Reading a Nanobody Interface, Mutant by Mutant

The target is a putative pre-16S rRNA nuclease from an unclassified member of the Acidobacteriota. The binder is a nanobody, a single antibody domain that reaches its target mainly through three loops, CDR1, CDR2 and CDR3. The site poses a mixed chemical problem. Helices and a neighboring strand offer small and greasy side chains that favor nonpolar contact, but acidic residues and arginines are scattered among them. A binder has to cover the greasy ground without leaving those charges unanswered.

Structures and outcomes alike are computed here: a model predicts each interface and judges its binding, and nothing has been measured. Residues are numbered sequentially along each chain, not by an antibody scheme.

Target sequence: MSRILAVDWGERRIGLAVSDETRTLARPLPTLHVKGVREGQAGVAAQVVAQGAVRVVLGRPLHMDGRSSALEEKVTAFAAALARRLPSVDLVFWDERLTSVEAASMLRERGERVGRNKGRLDQVAAALLLQSYLDAGCP

Starting nanobody: QVQLVESGGGLVQAEGSLRLSCLVSGDISKVIYMGWYRQAPGKQREFVARILSDGILHYADSVRGRFTISKDNSKKTLYLQMGSLQPEDTAVYYCRLLRDYNYWGQGTQVTVSS

Predicted complex (target, then binder):
């Protein structure tokens, strides 16, 4: 099986995680710190190639009431740009409504302050996003 | 909200042709891409072809030159014209739409006999 890469998109920081080849376990990758949208697109695409991923799981940050937001529109545009760059790579949206809350809770349990460790929050959130996708059977 | 219904599958002899259709109901604004996937018995679901909202086409290497994806926006229908079919093309074919979520059809069986 080929690997799956998860993306927790943000305008300045992009959280990343990758699966093993059996699609059983997710591990975080270093957070990408980017100056703009095109750098983020290129950086994620480079990681997809470097990790040998054939699928990208992209977190979708909906409001709790299900309404779209300006951030959701930017994530959709990012997904479209990735699809153009990576013609052989499948894209999947996955629900991330609770992953940032869960990641922050896990960091607090370990005595870490979330505000000081935004890159680590992004790493944990990306890994949780991917793990929940893998546990659901990679739908 | 969005529903996809495939049709056009069936049994065909090798080197034959089939055209699959996928009728889309619901809101198709802001679609990122529409596409076809297939799953043979005992295998993972695999990408076949997709068409992006701006018209860019992508094909899996295994079908390039033999299959053609197209759409008719007025009929809200996605097509897959499959030519030069071989036994290894035997699979359940799924229509897929990527918009705000992942939307899949129920699948249509294509069987290619030798």
């Amino acid at each position: 099986m080929s690997r799956i890469l998860a993306v927790d998109w943000g305008e300045r920081r992009i959280g990343l995680a990758v699966s093993d080849e059996t699609r059983t376990l997710a591990r975080p990758l270093p957070t990408l710190h980017v100056k703009g949208v095109r750098e983020g697109q290129a950086g994620v695409a480079a990681q997809v190639v470097a990790q040998g991923a054939v699928r990208v799981v992209l977190g979708r940050p909906l409001h709790m009431d299900g309404r779209s937001s300006a951030l959701e529109e930017k994530v959709t545009a990012f997904a479209a740009a990735l699809a153009r760059r990576l013609p052989s790579v499948d894209l999947v949206f996955w629900d991330e409504r609770l992953t940032s809350v869960e990641a922050a809770s896990m960091l607090r349990e370990r005595g870490e302050r979330v505000g000081r460790n935004k890159g680590r929050l992004d790493q944990v959130a990306a890994a949780l996003l991917l793990q929940s996708y893998l546990d659901a059977g990679c739908p | 909200q969005v529903q996809l219904v495939e049709s056009g599958g069936g049994l065909v002899q090798a080197e034959g042709s089939l055209r699959l259709s996928c009728l889309v109901s619901g809101d198709i604004s802001k679609v990122i891409y529409m596409g076809w996937y297939r799953q043979a018995p005992g295998k993972q679901r695999e990408f076949v072809a997709r068409i992006l909202s701006d018209g860019i086409l992508h094909y899996a290497d295994s079908v390039r030159g033999r299959f053609t994806i197209s759409k008719d926006n007025s009929k809200k229908t996605l097509y897959l014209q499959m030519g030069s079919l071989q036994p290894e093309d035997t699979a359940v074919y799924y229509c897929r739409l990527l918009r705000d979520y992942n939307y899949w059809g129920q699948g249509t069986q294509v069987t290619v006999s030798s």

The starting design is the first template. A mutant predicted to bind better becomes the new template; otherwise the template stays as it was.

1. The first mutant carries L98F and Y101N, both in CDR3. In the template, the binder's Leu98 rests against the target's Leu91 and Phe93, while the binder's Tyr101 hydrogen-bonds to the target's Arg60 and lies against it. If both replacements are made, binding to the target is likely to be better, so this mutant becomes the template. Phe98 now touches the target's Ala79, Leu91, Val92 and Phe93, whereas Asn101 only grazes Arg60 and Phe93. The salt bridge from the binder's Lys30 to the target's Glu73 is also absent. The larger aromatic ring at 98 probably suits this greasy patch, though the pair was tested together and the gain cannot be assigned to either change.

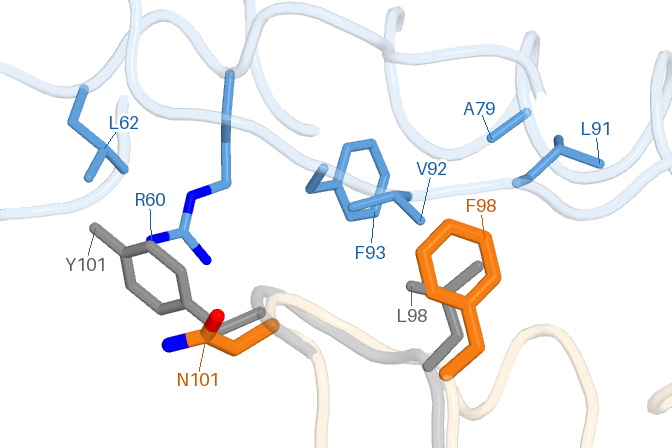
Close-up of L98F and Y101N, with the old side chains in gray, the new ones in orange and the target's Arg60, Leu62, Ala79, Leu91, Val92 and Phe93 in blue. Throughout, dashed lines are the polar contacts of just the one model drawn; the text follows the consensus of the predictions, so the two can differ.

2. The next mutant combines I32V in CDR1 with L52I in CDR2. The binder's Ile32 sits against the target's Thr76, Ala80 and Phe93; the binder's Leu52 covers the target's Ala83 and Arg84. When the two replacements are introduced, the complex with the target is predicted to be far weaker, and the template is kept. Val32 still meets Thr76, Ala79 and Ala80 but loses Phe93, and Ile52 keeps Arg84 but loses Ala83. Valine is smaller than isoleucine, which may explain part of the lost coverage, but the size of the drop is more than these modest contact changes explain.

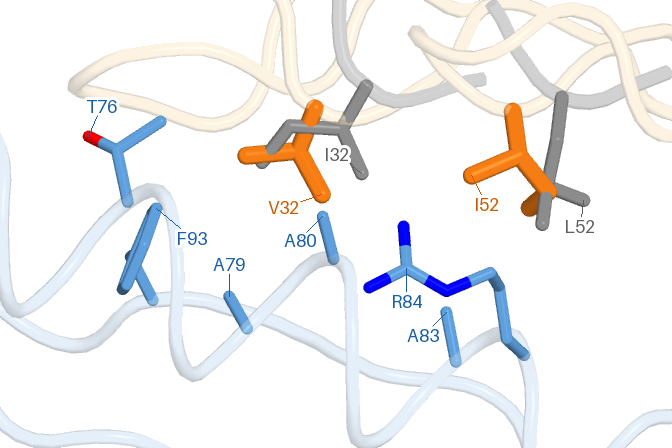
Close-up of I32V and L52I, with the target's Thr76, Ala79, Ala80, Ala83, Arg84 and Phe93.

3. Here L57A in CDR2 is paired with R99K in CDR3. The binder's Leu57 has no lasting contact with the target, and its Arg99 only brushes the target's Phe93. Tried together, these replacements raise binding to the target, per the model, and the mutant becomes the template. Yet Ala57 is as free of contacts as Leu57 was, and Lys99 grazes Phe93 much as the arginine did. The contacts do not explain the improvement, and nothing here separates the two changes.

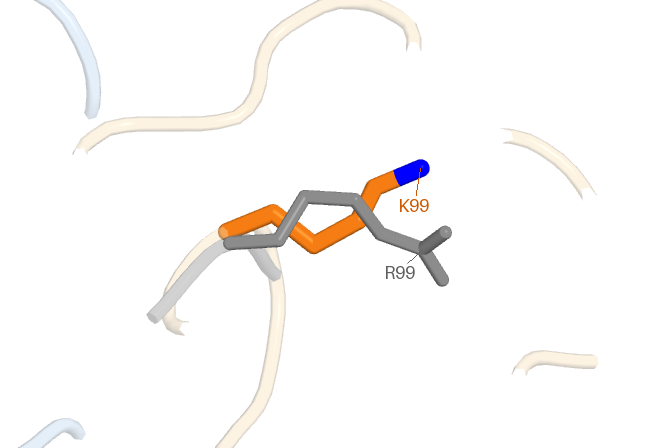
Close-up of R99K, with no target residue close enough to be drawn.

4. This mutant joins D54L in CDR2 to N102R in CDR3. The binder's Asp54 forms a salt bridge with the target's Arg84, and the side chain of its Asn102 hydrogen-bonds to the backbone of the target's Phe93. With both replacements, the overall complex seems much more loosely bound in the model, so the template stands. Leu54 makes no steady contact. Arg102 gains a salt bridge with the target's Asp90, a hydrogen bond to the backbone of Pro139 and contact with Val92, but it also comes near the target's Arg55, a like charge. Leucine cannot pair with Arg84, and that loss may outweigh the new contacts, though the two effects are not separated.

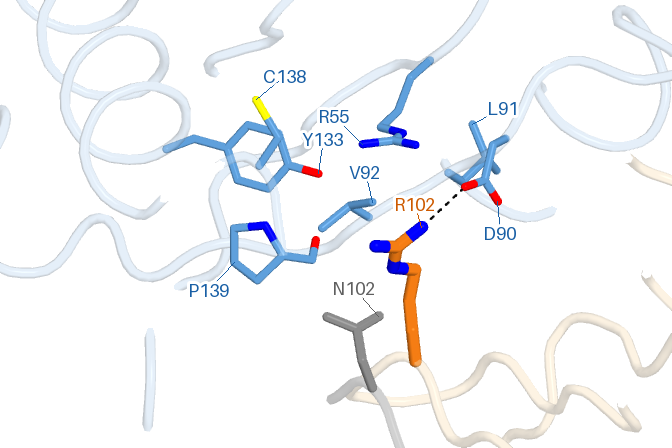
Close-up of N102R, with the target's Arg55, Asp90, Leu91, Val92, Tyr133, Cys138 and Pro139.

5. A single replacement, Y33V, falls in CDR1. The binder's Tyr33 does three jobs: it lies against the target's Ala83, hydrogen-bonds to the side chain of Asp90, and hydrogen-bonds to the backbone of Leu91. Once the replacement is made, the interaction with the target is predicted to be severely undermined, and the template is unchanged. Val33 does no more than graze Ala83. Valine has no polar group in its side chain, so it cannot replace the tyrosine's hydrogen bonds, a likely reason for the loss.

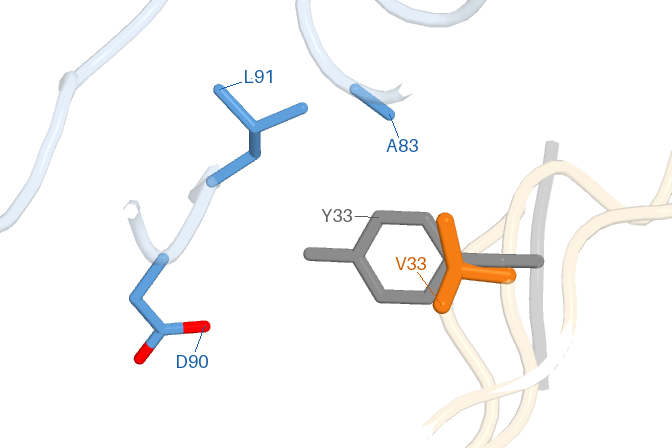
Close-up of Y33V, with the target's Ala83, Asp90 and Leu91.

6. Two neighbors in CDR2 change together, L52E and D54E. The binder's Leu52 rests on the target's Arg84, and its Asp54 forms a salt bridge with that same arginine. Mutation: L52E with D54E; predicted binding call: weakened relative to the template, which therefore remains. Neither glutamate holds a steady contact. Elsewhere, the binder's Gln44 gains a hydrogen bond to the target's Arg23 and Phe98 regains Ala79, but Ile32 loses Thr76 and Phe93. Glu54 keeps the negative charge with a longer side chain, so charge alone appears insufficient to preserve the pairing with Arg84.

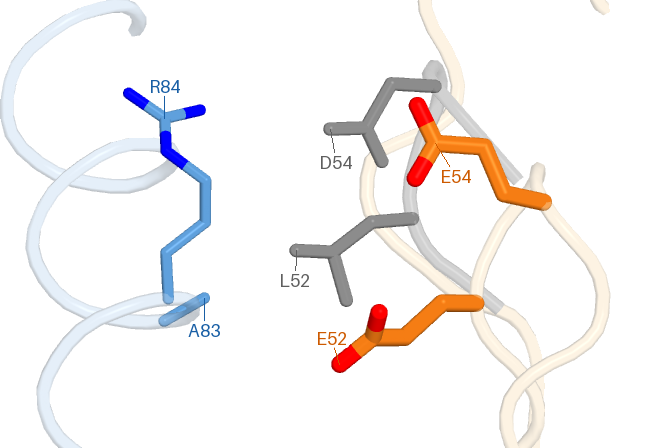
Close-up of L52E and D54E, with the target's Ala83 and Arg84.

7. This mutant has K30P in CDR1 and R50G in CDR2. In the current template's model, the binder's Lys30 again forms a salt bridge with the target's Glu73. The binder's Arg50 hydrogen-bonds to the backbone of the target's Ala83, Leu86, Pro87 and Val89, and also touches Pro87. If these replacements are made, binding is likely to be far poorer, and the template holds its place. The model no longer settles on a dependable arrangement of the complex, so no new contacts can be read. Proline and glycine both lack a charged side chain to take over the lost interactions, but which loss matters more is unknown.

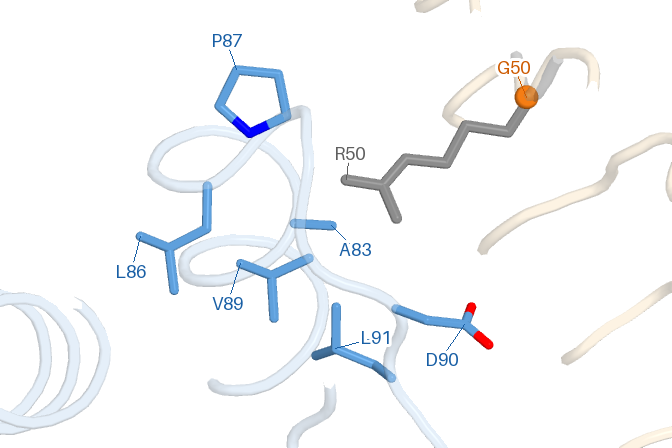
Close-up of R50G, with the mutant laid onto the earlier design's pose and the target's Ala83, Leu86, Pro87, Val89, Asp90 and Leu91 drawn.

8. D54N is tested alone in CDR2. The binder's Asp54 is still paired with the target's Arg84 through a salt bridge. When this replacement is introduced, the complex with the target is predicted to be far weaker, and the template is retained. Again the model gives no placement reliable enough to interpret. Asparagine is close to aspartate in size but has no charge, which suggests that the negative charge matters here.

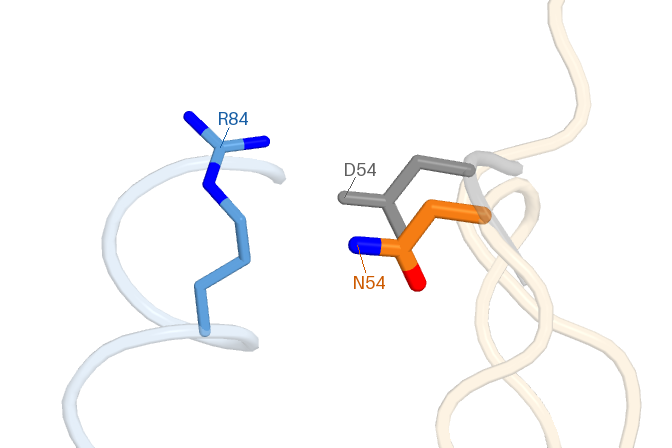
Close-up of D54N, with the target's Arg84.

9. Y33W in CDR1 comes with N101S in CDR3. The binder's Tyr33 still contacts the target's Ala83 and hydrogen-bonds to Asp90 and the backbone of Leu91, while the binder's Asn101 now hydrogen-bonds to the target's Arg60. Tried as a pair, the replacements make binding drop sharply, per the model, and the template does not change. Trp33 keeps Ala83 and touches Leu91, but neither hydrogen bond survives; Ser101 merely skims Arg60 and Phe93. An aromatic ring at 33 therefore may not be enough without the tyrosine's hydrogen bonds, although N101S may contribute to the loss.

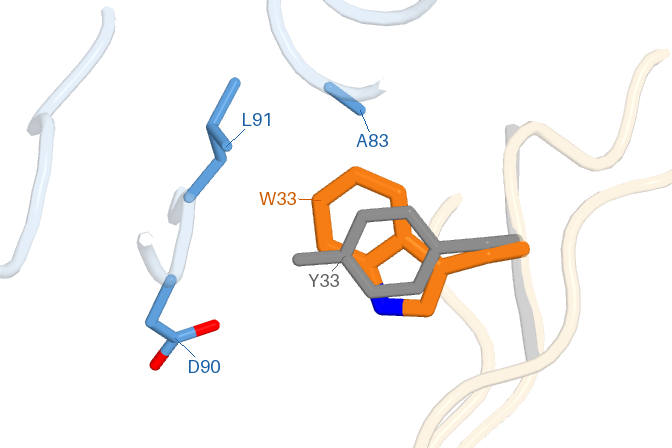
Close-up of Y33W, with the target's Ala83, Asp90 and Leu91.

10. D100W stands alone in CDR3. The binder's Asp100 contributes only a hydrogen bond from its own backbone to the target's Arg60. With this replacement, the overall complex seems more tightly bound in the model, and the mutant becomes the template. Trp100 keeps the backbone hydrogen bond and its side chain adds contact with the target's Arg60, Pro61, Glu72, Val75 and Phe93. The broad aromatic surface of tryptophan likely accounts for the gain, and here the effect belongs to one replacement.

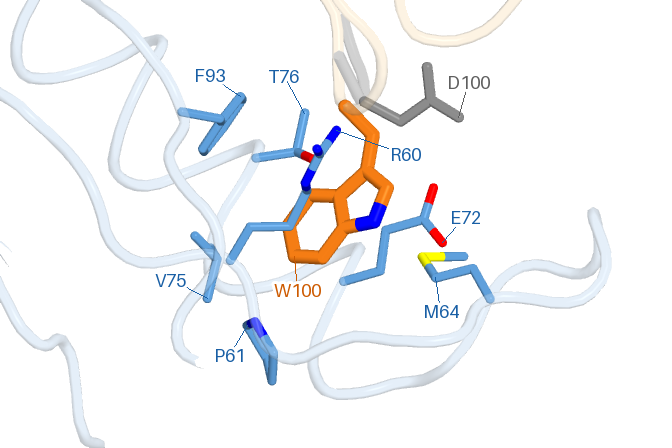
Close-up of D100W, with the target's Arg60, Pro61, Met64, Glu72, Val75, Thr76 and Phe93.

11. I28M in CDR1 is combined with S53R in CDR2. Neither the binder's Ile28 nor its Ser53 has a steady contact with the target. Once both replacements are made, the interaction with the target is predicted to be about the same, and the template is carried on. Met28 and Arg53 also find no lasting partner, which fits the small effect. The binder's Asn101 loses its hydrogen bond to the target's Arg60, without a clear predicted cost.

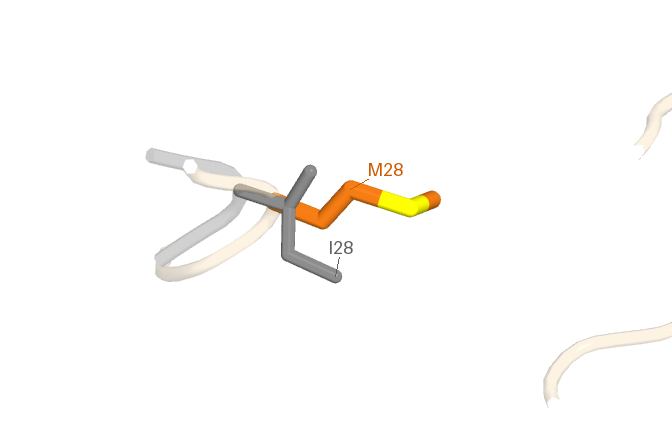
Close-up of I28M, with no target residue close enough to be drawn.

12. D54V in CDR2 is joined to F98I in CDR3. The binder's Asp54 holds its salt bridge with the target's Arg84, and its Phe98 lies against Leu91, Val92 and Phe93. Mutation: D54V with F98I; predicted binding call: weakened relative to the template, which stays. Val54 has no steady contact and Ile98 keeps only Phe93. Some contacts appear elsewhere, including the binder's Ile56 against Arg84. Valine cannot supply the missing charge and isoleucine has no aromatic ring, so either change could contribute.

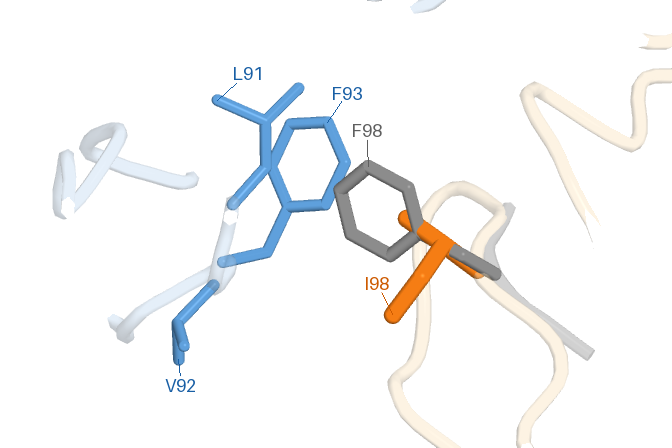
Close-up of F98I, with the target's Leu91, Val92 and Phe93.

13. K30A in CDR1 accompanies R96Y in CDR3. The binder's Lys30 now hydrogen-bonds to the target's Ser68. The binder's Arg96 forms a salt bridge with the target's Asp90 and hydrogen-bonds to the backbone of Leu91. If both are replaced, binding is likely to be poorer, and the template is kept. Ala30 has only a slight touch on Thr76. Tyr96 retains the hydrogen bond to Leu91 but not the salt bridge, and the binder's Tyr33 also loses its hydrogen bond to Asp90. Tyrosine's lack of positive charge is a plausible part of the loss, but K30A may share in it.

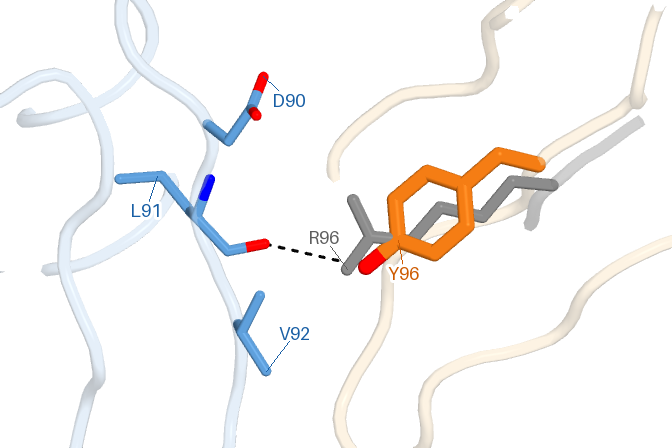
Close-up of R96Y, with the target's Asp90, Leu91 and Val92.

14. I32F in CDR1 is paired with R50Y in CDR2. The binder's Ile32 touches the target's Thr76, Ala79, Ala80 and Phe93. The binder's Arg50 rests on Ala83 and hydrogen-bonds to the backbone of Ala83, Leu86 and Val89. When the pair is introduced, the complex with the target is predicted to be far weaker, and the template survives. The model offers no trustworthy arrangement, so the fate of the individual contacts is unclear. Phenylalanine is bulkier than isoleucine and tyrosine lacks arginine's charge; either difference might matter.

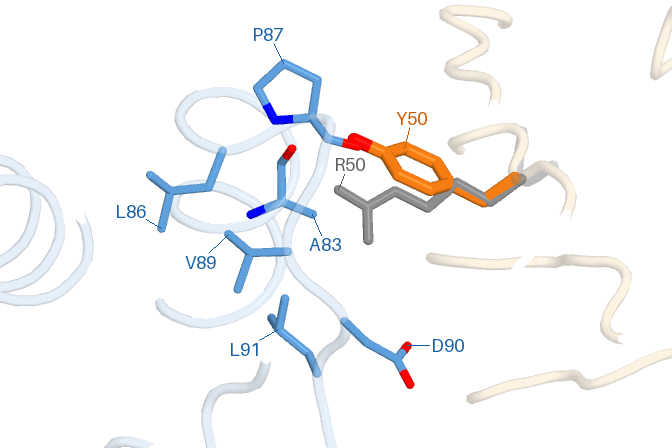
Close-up of R50Y, with the mutant laid onto the earlier design's pose and the target's Ala83, Leu86, Pro87, Val89, Asp90 and Leu91 drawn.

15. L52A in CDR2 comes with W100N in CDR3. The binder's Leu52 lies on the target's Arg84; its Trp100 covers Arg60, Pro61, Glu72, Val75 and Phe93 and makes a backbone hydrogen bond to Arg60. Tried together, these replacements lower binding, per the model, and the template remains. Ala52 has no steady contact, and Asn100 keeps only the backbone hydrogen bond. The smaller side chains probably give up useful surface, with the shares of the two changes unresolved.

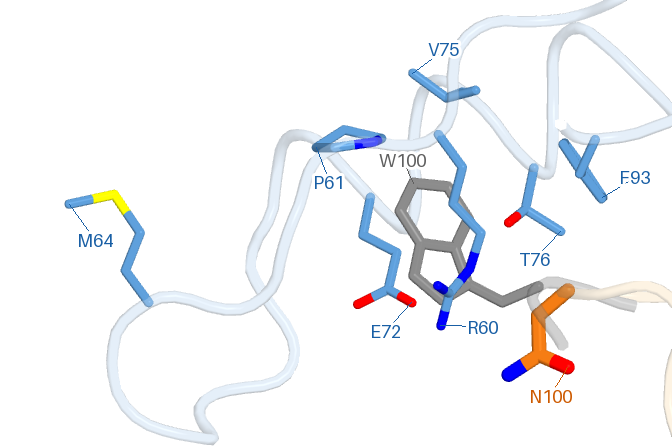
Close-up of W100N, with the target's Arg60, Pro61, Met64, Glu72, Val75, Thr76 and Phe93.

16. This mutant carries I32L in CDR1 and L52F in CDR2. The binder's Ile32 contacts the target's Thr76, Ala79, Ala80 and Phe93, and its Leu52 contacts Arg84. With both replacements, the overall complex seems more loosely bound in the model, leaving the template in place. Leu32 misses Phe93, while Phe52 meets both Ala83 and Arg84. The binder's Tyr33 loses its hydrogen bond to Asp90, and the binder's Arg45 comes near the target's Arg55. Added contact at 52 does not rescue the pair; the repulsion expected between like charges may be one reason.

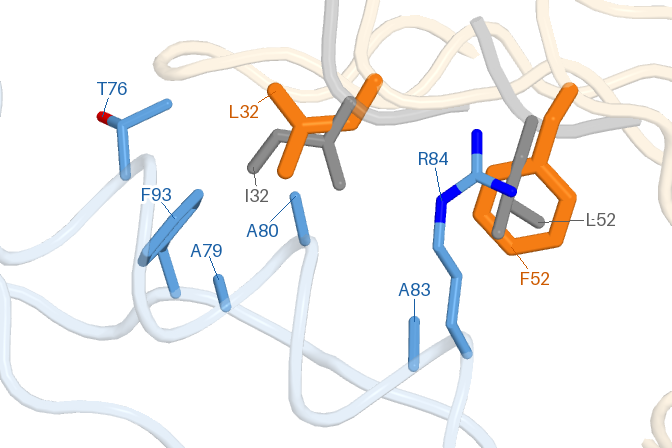
Close-up of I32L and L52F, with the target's Thr76, Ala79, Ala80, Ala83, Arg84 and Phe93.

17. Y33R in CDR1 is tested with K99R in CDR3. The binder's Tyr33 retains its contact with the target's Ala83 and its hydrogen bonds to Asp90 and the backbone of Leu91; the binder's Lys99 just brushes Phe93. Once both replacements are made, the interaction with the target is predicted to be badly undermined, and the template is not replaced. No dependable pose emerges. Arginine could in principle attract Asp90, but it lacks tyrosine's aromatic ring, which may matter; the part played by K99R is not isolated.

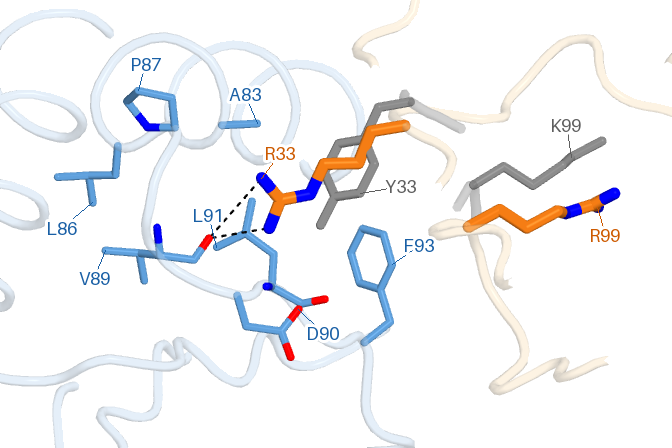
Close-up of Y33R and K99R, with the target's Ala83, Leu86, Pro87, Val89, Asp90, Leu91 and Phe93.

The overall best is therefore the mutant from paragraph 10. It differs from the starting design by L57A, L98F, R99K, D100W and Y101N, and is predicted to bind far better than that design.

Final nanobody: QVQLVESGGGLVQAEGSLRLSCLVSGDISKVIYMGWYRQAPGKQREFVARILSDGIAHYADSVRGRFTISKDNSKKTLYLQMGSLQPEDTAVYYCRLFKWNNYWGQGTQVTVSS

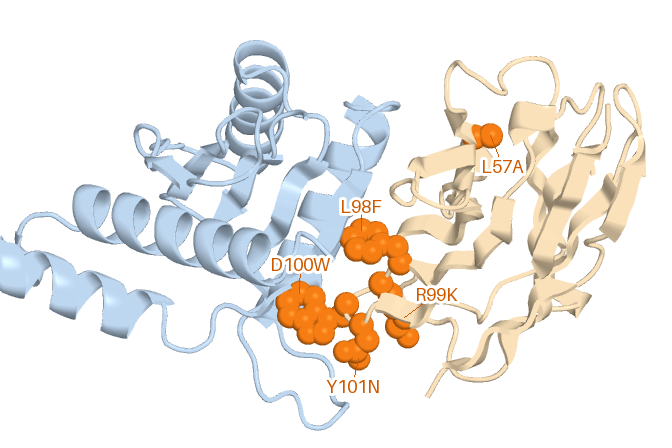
The whole final complex, with the target in pale blue, the binder in pale orange and the side chains that differ from the start shown as orange spheres.

What does this target want from a binder? The clearest lessons come from positions changed alone. At 54, the predictions favor aspartate opposite the target's Arg84: removing the charge with asparagine is costly, and the paired tests with leucine, valine and glutamate also fare worse. At 33, they favor tyrosine, which joins contact with Ala83 to hydrogen bonds with Asp90 and the backbone of Leu91. Valine alone fails, and tryptophan and arginine fail in pairs. At 100, they favor the broad aromatic side chain of tryptophan over aspartate, spread across Arg60, Pro61, Glu72, Val75 and Phe93.

Other preferences are more tentative because the edits came together. Phenylalanine at 98 suits the greasy surface of Leu91, Val92 and Phe93. Isoleucine at 32 and leucine at 52 appear in the best design, and no tested pair that altered them did better. Arginines at 50 and 96 seem worth keeping, the first for hydrogen bonds to the target's backbone, the second for its salt bridge with Asp90. Asparagine at 101 is compatible with the best design, but its own value is unproven.

The predictions advise against uncharged side chains at 54, against giving up tyrosine's combined roles at 33, and against assuming that extra contacts repay a lost key interaction. They also leave a caution: the paired changes at 57 and 99 helped without a visible contact to explain why.